The target was the C-terminal domain-containing bacterial protein CapF, a capsular polysaccharide assembling protein. The site on it was a patch of strands and adjoining loops, with charged side chains set among hydrophobic ones.

Here is the target sequence: MLEILKPDFEFGDERGKLVQLVHEKYNQVNVIESKAGFKRGGHYHKINKECFYVVSGAFELILKKDNKEEIYNFKKGDMFLINEFVTHDFIYKEDTILVSLYTNGVELENGDKDIFKGE

And here is the starting binder, a nanobody: QVQLVESGGGLVQAGDSLRLSCAASGRIPSSLLAGWFRQALGKEREFVAVIILSSGSTYYTDSVKGRFTISRDNAKNTVYLQMNSLKPEDTAVYYCARDGYTGDYSIAQAEDYGYWGQGTQVTVSS

In silico complex, binder last:
């Protein structure tokens, strides 16, 4: 359902920090800002894997597929990949900034979105 | 239709404890959260506590932190609110609630919960 990742490269010094997330192609990149005390998601994707990097914040992630449930807690610096057909719900403990990467992009050529309501 | 049934309310004195229970009559599809809200006479219904049913993680309104504890027993489909060090200001009808839909929502907003109990009166005398 989910793969734990690490950024490809990190470097820091007195000037600050650089984090290289990936060196593969992704067709869509999002920055997502969410406030503490909100739940977001409740859906899955059919053709997209979605890679996430936690810039700041903390949340609980609830994943469901084929009557199985997995629960993760993520915070600043964490990186993970959600596979296709995995219903995901984010419950934000803190104000959170995520970078998300779609493998193919959420808008399909016909104008529909690769977003499907979970159970 | 699934019903939520609260129990355990009553009349107590300041400093006493009460334990509320909320039993669900069946499975609620897509339910991630169970919460307690309360409504004092002449006031709007306010958030008290919520538990994430799968993880057991909890969130509380500030006025009850350290005094109230929400918990669950998933095998019995039951959620509890342990209320310690009760104050007259805690006097209210207490409602249990379940979310039950997949969209985005606030965990502390009553209008974002789809399933409600009938309520149980808690009265704290000084």
């Amino acid at each position: 359902m989910l793969e734990i990742l690490k950024p490809d490269f990190e470097f820091g010094d007195e000037r600050g920090k650089l984090v290289q997330l990936v060196h593969e192609k992704y067709n869509q990149v999002n920055v997502i800002e969410s406030k503490a005390g909100f739940k977001r998601g409740g859906h899955y994707h059919k053709i997209n894997k979605e890679c996430f990097y936690v810039v700041s914040g903390a949340f609980e992630l609830i994943l469901k597929k084929d009557n199985k449930e997995e629960i993760y807690n993520f915070k600043k610096g964490d990186m993970f990949l959600i596979n296709e057909f995995v219903t995901h719900d984010f419950i934000y403990k803190e104000d959170t900034i995520l970078v998300s990467l779609y493998t193919n992009g959420v808008e399909l050529e016909n104008g529909d979105k690769d977003i499907f309501k979970g159970e | 239709q699934v019903q939520l049934v609260e129990s355990g309310g009553g009349l107590v004195q300041a400093g006493d404890s009460l334990r509320l229970s909320c039993a669900a009559s069946g499975r609620i599809p897509s339910s991630l959260l169970a919460g307690w809200f309360r409504q004092a006479l002449g006031k709007e219904r306010e958030f008290v506590a919520v538990i994430i049913l799968s993880s057991g993680s909890t969130y509380y309104t500030d006025s009850v932190k350290g005094r109230f504890t929400i918990s669950r027993d998933n095998a019995k489909n039951t959620v509890y609110l342990q209320m310690n060090s009760l104050k007259p200001e805690d006097t209210a009808v207490y409602y249990c609630a379940r979310d039950g839909y997949t969209g985005d929502y606030s965990i502390a907003q009553a209008e974002d919960y789809g399933y409600w109990g009938q309520g149980t009166q808690v009265t704290v005398s000084s």

Numbering runs sequentially along each chain, without an antibody scheme. Nothing was measured at the bench, and every structure and outcome here was computed.

At the start, the nanobody's CDR3 ran along target residues G37 to G42, held largely by backbone hydrogen bonds. CDR2 lay against the target's E60, E69, I71 and I91, and CDR1 reached K39 and D89. Each mutant was compared with the parent sequence, meaning the best design up to that point.

The first mutant, S55R+D104R+Y105H+S106R, was predicted to bind worse, and had no reliable pose. In the parent sequence, D104 formed a salt bridge with the target's R40. Arginine there would turn attraction into repulsion, although the other three mutations may also have contributed.

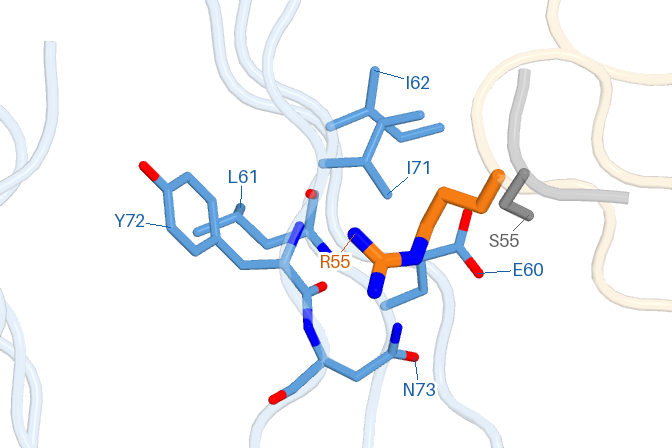
S55R is overlaid on the earlier pose near target E60 and I71, with the old side chain gray, the new one orange and target residues blue. These views use one predicted model apiece and draw its polar contacts as dashes; only those that persist from model to model count as bonds in the text.

S55K, in CDR2, was predicted to be damaging. The serine had hydrogen-bonded to target E60 while resting against I71. Lysine might seem a natural partner for glutamate, but no convincing complex emerged, perhaps because it was too long for the space.

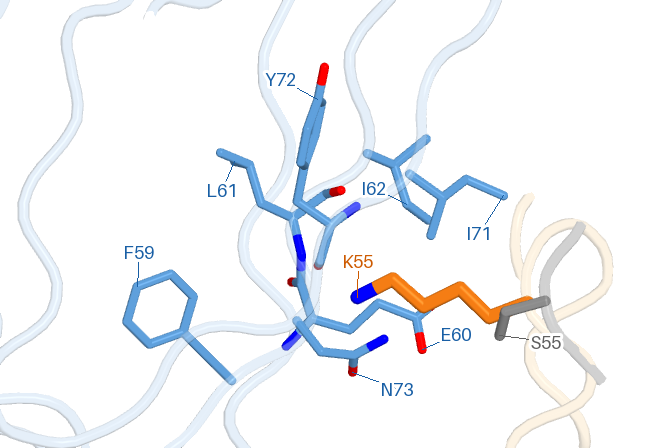
S55K is overlaid on the earlier pose beside target E60, I62 and I71.

L32K, in CDR1, gave a poorer predicted binder. Leucine had packed against the target's K39 and D89. Lysine could pair with the aspartate but would also approach a like charge, which may be why the placement became uncertain.

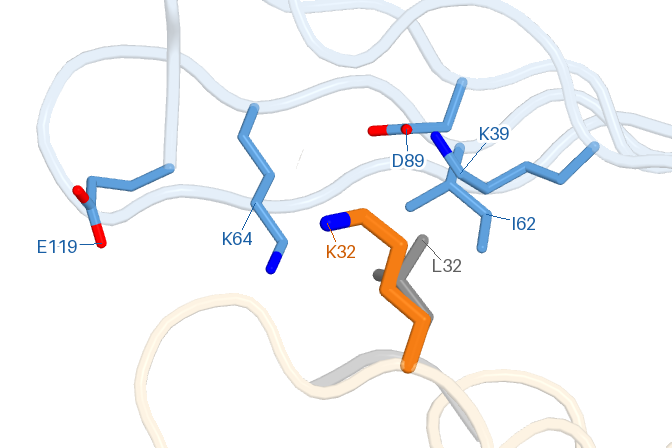
L32K is shown with target K39, K64 and D89.

Next, Y59F+G103P+S106L+I107F was predicted to bind more weakly, with no dependable pose. The binder's G103 had made a backbone hydrogen bond to target K39. Proline restricts the backbone and lacks an amide hydrogen, making it a plausible but unproven culprit.

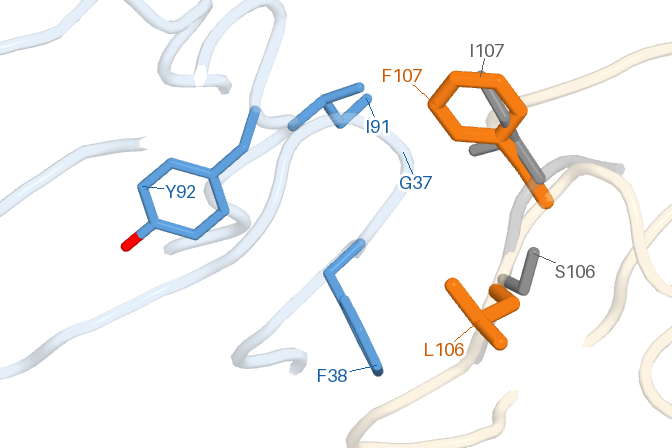
I107F and S106L are shown near target G37 and F38.

I52L+D104S was also predicted to bind worse, and its position on the target was unclear. Serine could not keep D104's salt bridge to target R40, while leucine changed the shape that had packed on target E60 and I91. Either could have mattered.

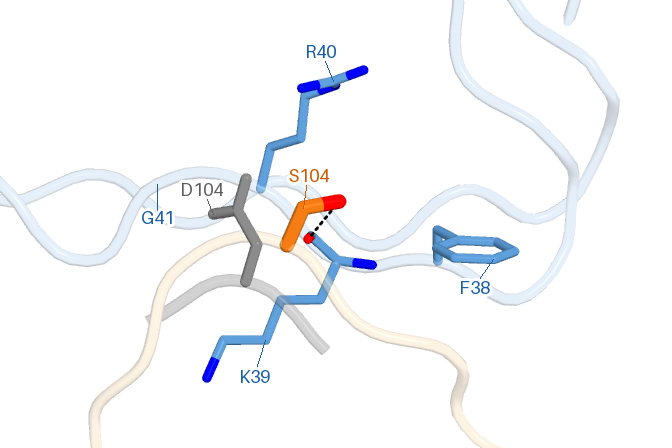
D104S is shown beside target R40 and G41.

S54P, in CDR2, was predicted to be advantageous. Serine had hydrogen-bonded to target E69 and touched I71, whereas proline packed against I62, E69 and I71. Elsewhere, the binder's L32 lost contact with target K39, and its Y59 with target K93. A nonpolar ring beside two isoleucines, perhaps also stiffening the loop, apparently outweighed these losses and the missing hydrogen bond. This mutant became the parent sequence.

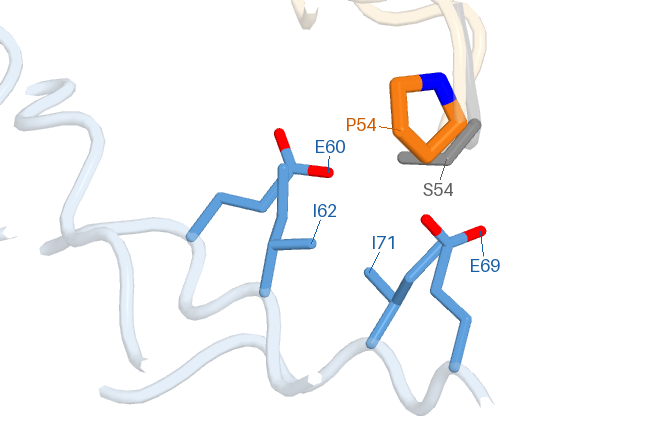
S54P is shown against target I62, E69 and I71.

I52Y+T102V was a far poorer predicted binder, without a trustworthy pose. Tyrosine may have been too bulky where I52 met target E60 and I91. However, T102, which lay against target G42, lost its hydroxyl at the same time.

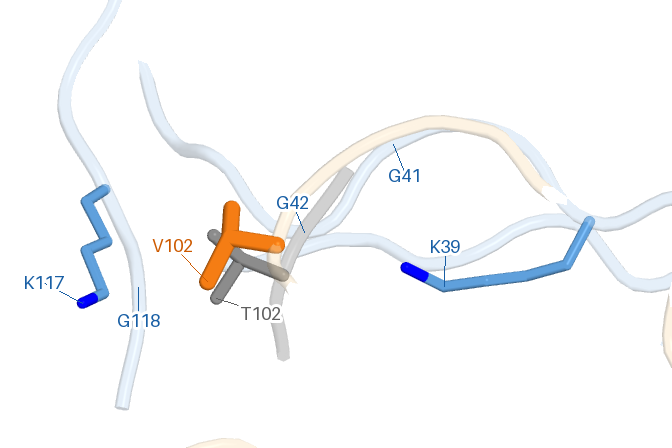
T102V is shown near target K39, G42 and K117.

S106R+A108S, both in CDR3, was predicted to bind more tightly and was carried forward. Arginine packed on target F38, as serine had, and position 108 made no steady contact before or after. Arginine can lie favorably against an aromatic ring, but the contacts did not establish which mutation helped.

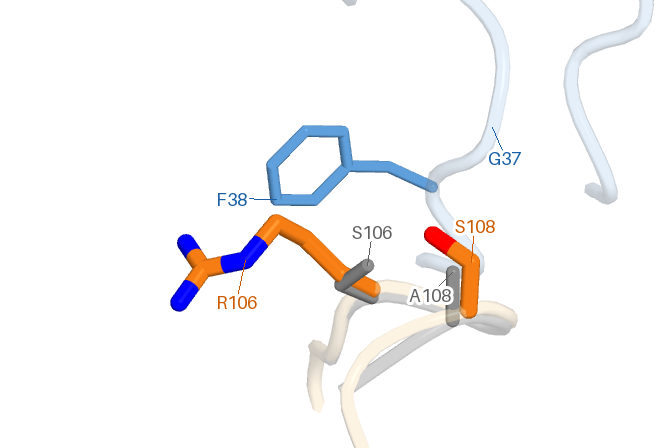
S106R and A108S are shown with target G37 and F38.

Back in CDR2, S55I was predicted to be severely damaging. Isoleucine might have suited the target's I71, but it could not supply serine's hydrogen bond to E60, and the complex was no longer well defined.

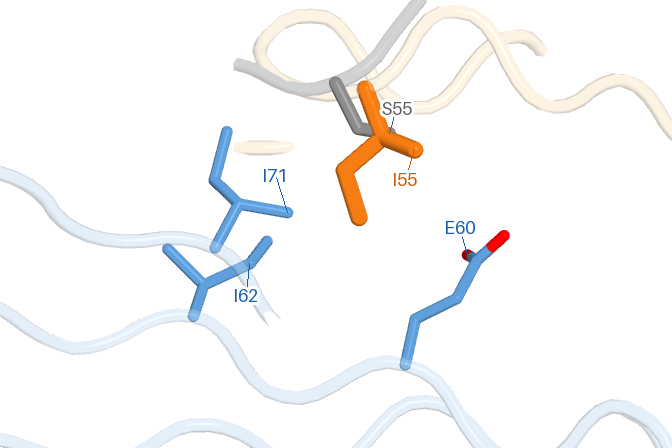
S55I is shown beside target E60, I62 and I71.

S55N, too, was predicted to bind far worse, with no settled pose. Asparagine can donate hydrogen bonds, so polarity alone was not enough. The position seemed to need serine's small size and the placement of its hydroxyl toward target E60.

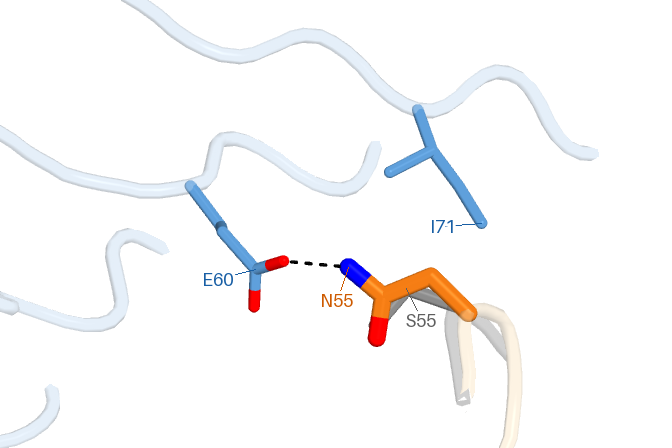
S55N is shown with target E60 and I71.

Y105R, in CDR3, was predicted to bind more weakly. Like tyrosine, arginine packed on target K39 and kept the hydrogen bond between their backbones. It also brought a positive charge close to that lysine, so repulsion was the likely cost.

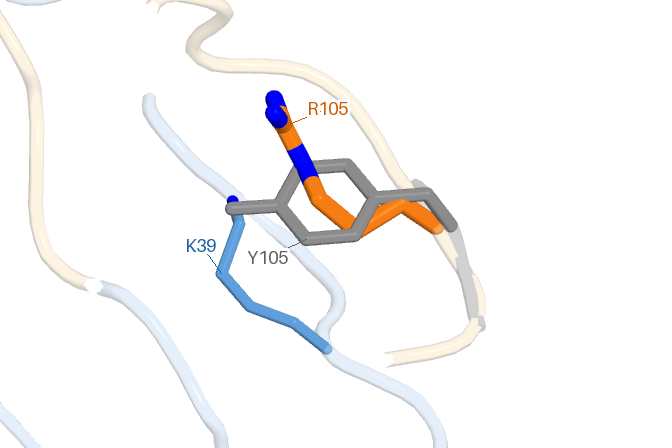
Y105R is shown next to target K39.

S55N+Y105L gave a much poorer predicted binder, which could not be placed reliably. Leucine replaced the aromatic ring that had lain on target K39. Since S55N alone had already been so costly, this said little about leucine.

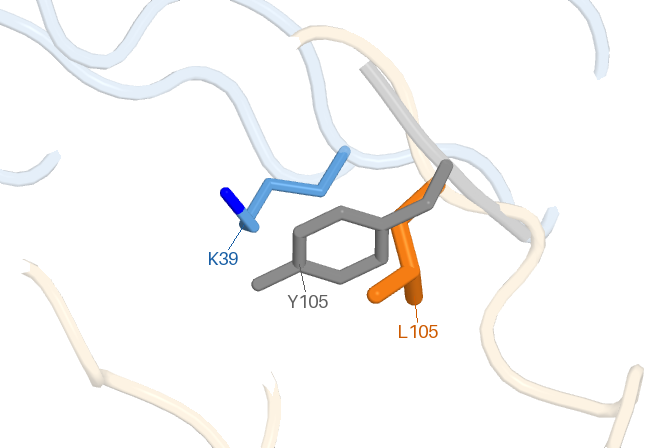
Y105L is shown next to target K39.

The prediction for S55L+G103A was far weaker binding, again with an unresolved pose. Leucine removed the hydroxyl that bonded to target E60, and alanine added a methyl group where the binder's backbone met target K39. The other mutants at 55 made leucine a suspect, but alanine's effect stayed unknown.

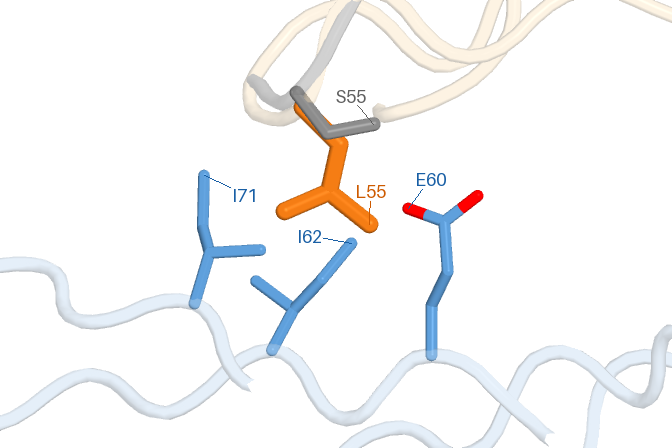
S55L is overlaid on the earlier pose near target E60, I62 and I71.

L32S+T102I+R106Y+I107G was predicted to be highly damaging and yielded no credible complex. It shortened the side chain that packed on target D89 and changed those facing G42 and F38. Glycine at 107 may also have loosened the backbone bonded to target G37. No single cause could be separated out.

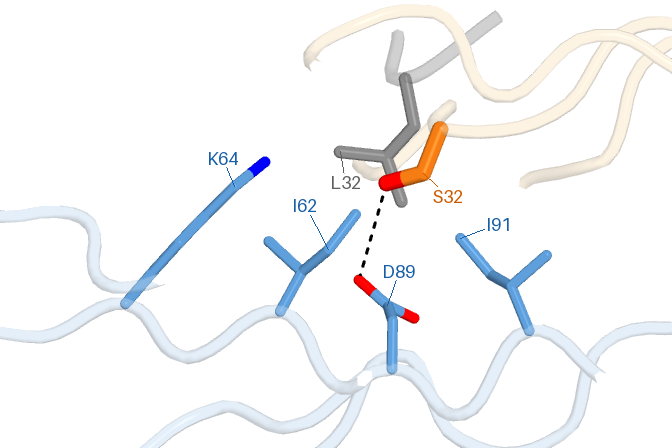
L32S is shown with target I62, K64, D89 and I91.

P29S+I52V was a better predicted binder and became the parent sequence. Position 29, in CDR1, had no steady target contact either way, and valine packed on target I91 as isoleucine had. Meanwhile the binder's L32 regained target K39, and both L32 and Y59 reached target I91. The smaller valine or a freer CDR1 may have let the loops settle closer.

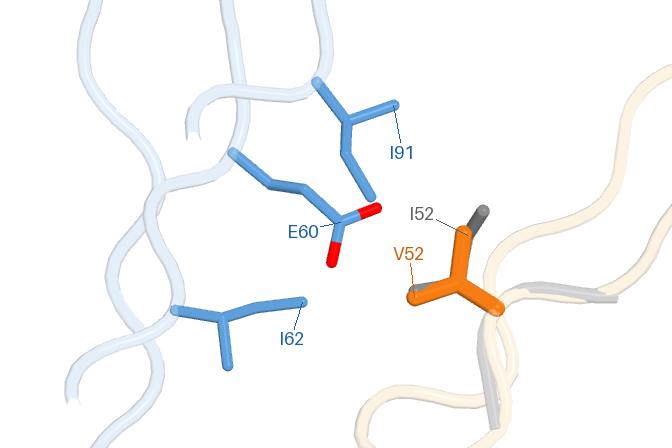
I52V is shown near target E60, I62 and I91.

L32I+T58A+G100S+T102S was predicted to bind better, and all four mutations were kept. Isoleucine at 32 retained target K39 and D89 but gave up I62 and I91. Positions 58 and 100 stayed out of steady contact, and 102 lost its faint touch on target K39 and K117. The unchanged binder residue Y101 gained packing on K39, so a rearranged CDR3 may have helped, though no one mutation could be credited.

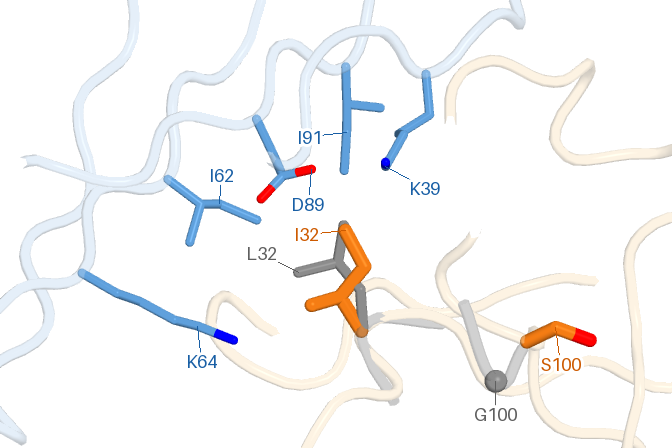
L32I and G100S are shown with target K39, I62, D89 and I91.

Y101P+I107V was predicted to bind worse. Tyrosine had packed on the target's K39, G42 and D89 and hydrogen-bonded to D89, while proline only grazed K39 and G42. Valine at 107 kept the packing and backbone bond with target G37. Losing the tyrosine was therefore the likelier cause, and new contacts from binder S102 to target G42, and binder G103 to target G41, did not compensate.

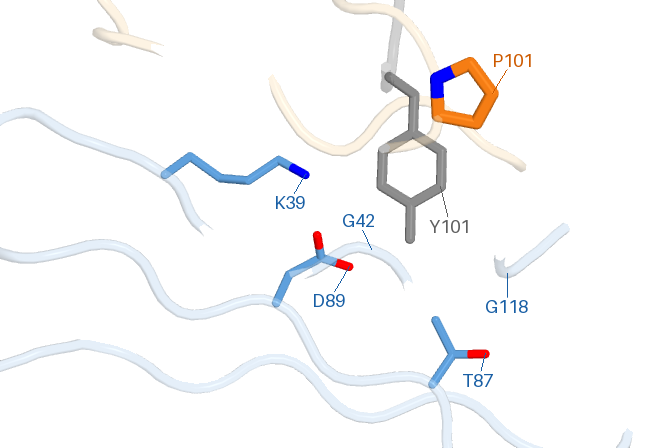
Y101P is shown near target K39, G42 and D89.

The best design thus carried P29S+L32I+I52V+S54P+T58A+G100S+T102S+S106R+A108S. It was predicted to bind far better than the starting nanobody, with a confidently modelled interface.

Here is its sequence: QVQLVESGGGLVQAGDSLRLSCAASGRISSSILAGWFRQALGKEREFVAVIVLPSGSAYYTDSVKGRFTISRDNAKNTVYLQMNSLKPEDTAVYYCARDSYSGDYRISQAEDYGYWGQGTQVTVSS

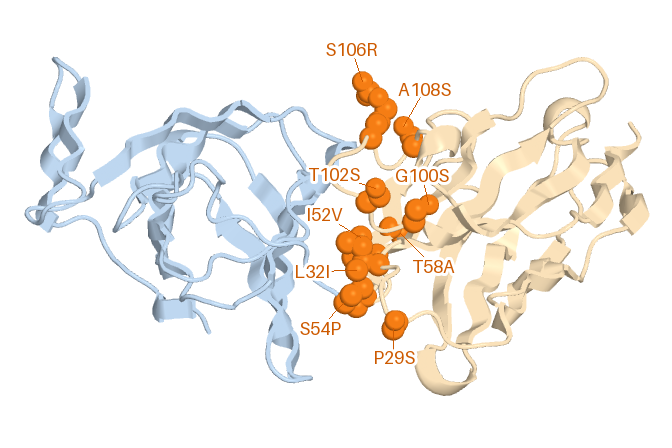
The final complex is shown with the target pale blue, the binder pale orange and the side chains that differ from the start as orange spheres.

So what did this target want from a binder? The predictions favored a CDR3 whose backbone bonded to target K39 through G103 and Y105, and to target G37 through I107. Its side chains supplied an acid at 104 for target R40, a tyrosine at 101 for K39 and D89, another at 105 for K39, and an arginine at 106 on F38. Several of these preferences rested only on combined mutants.

In CDR2, the predictions favored compact side chains: proline at 54 against the target's I62 and I71, valine at 52 against I91, and serine at 55 bonding to E60 alongside the binder's S57. In CDR1, they favored an aliphatic residue at 32. The clearest things to avoid were larger replacements for S55, whether charged, polar or hydrophobic, and positive charge at binder positions 32 and 105, beside the target's K39.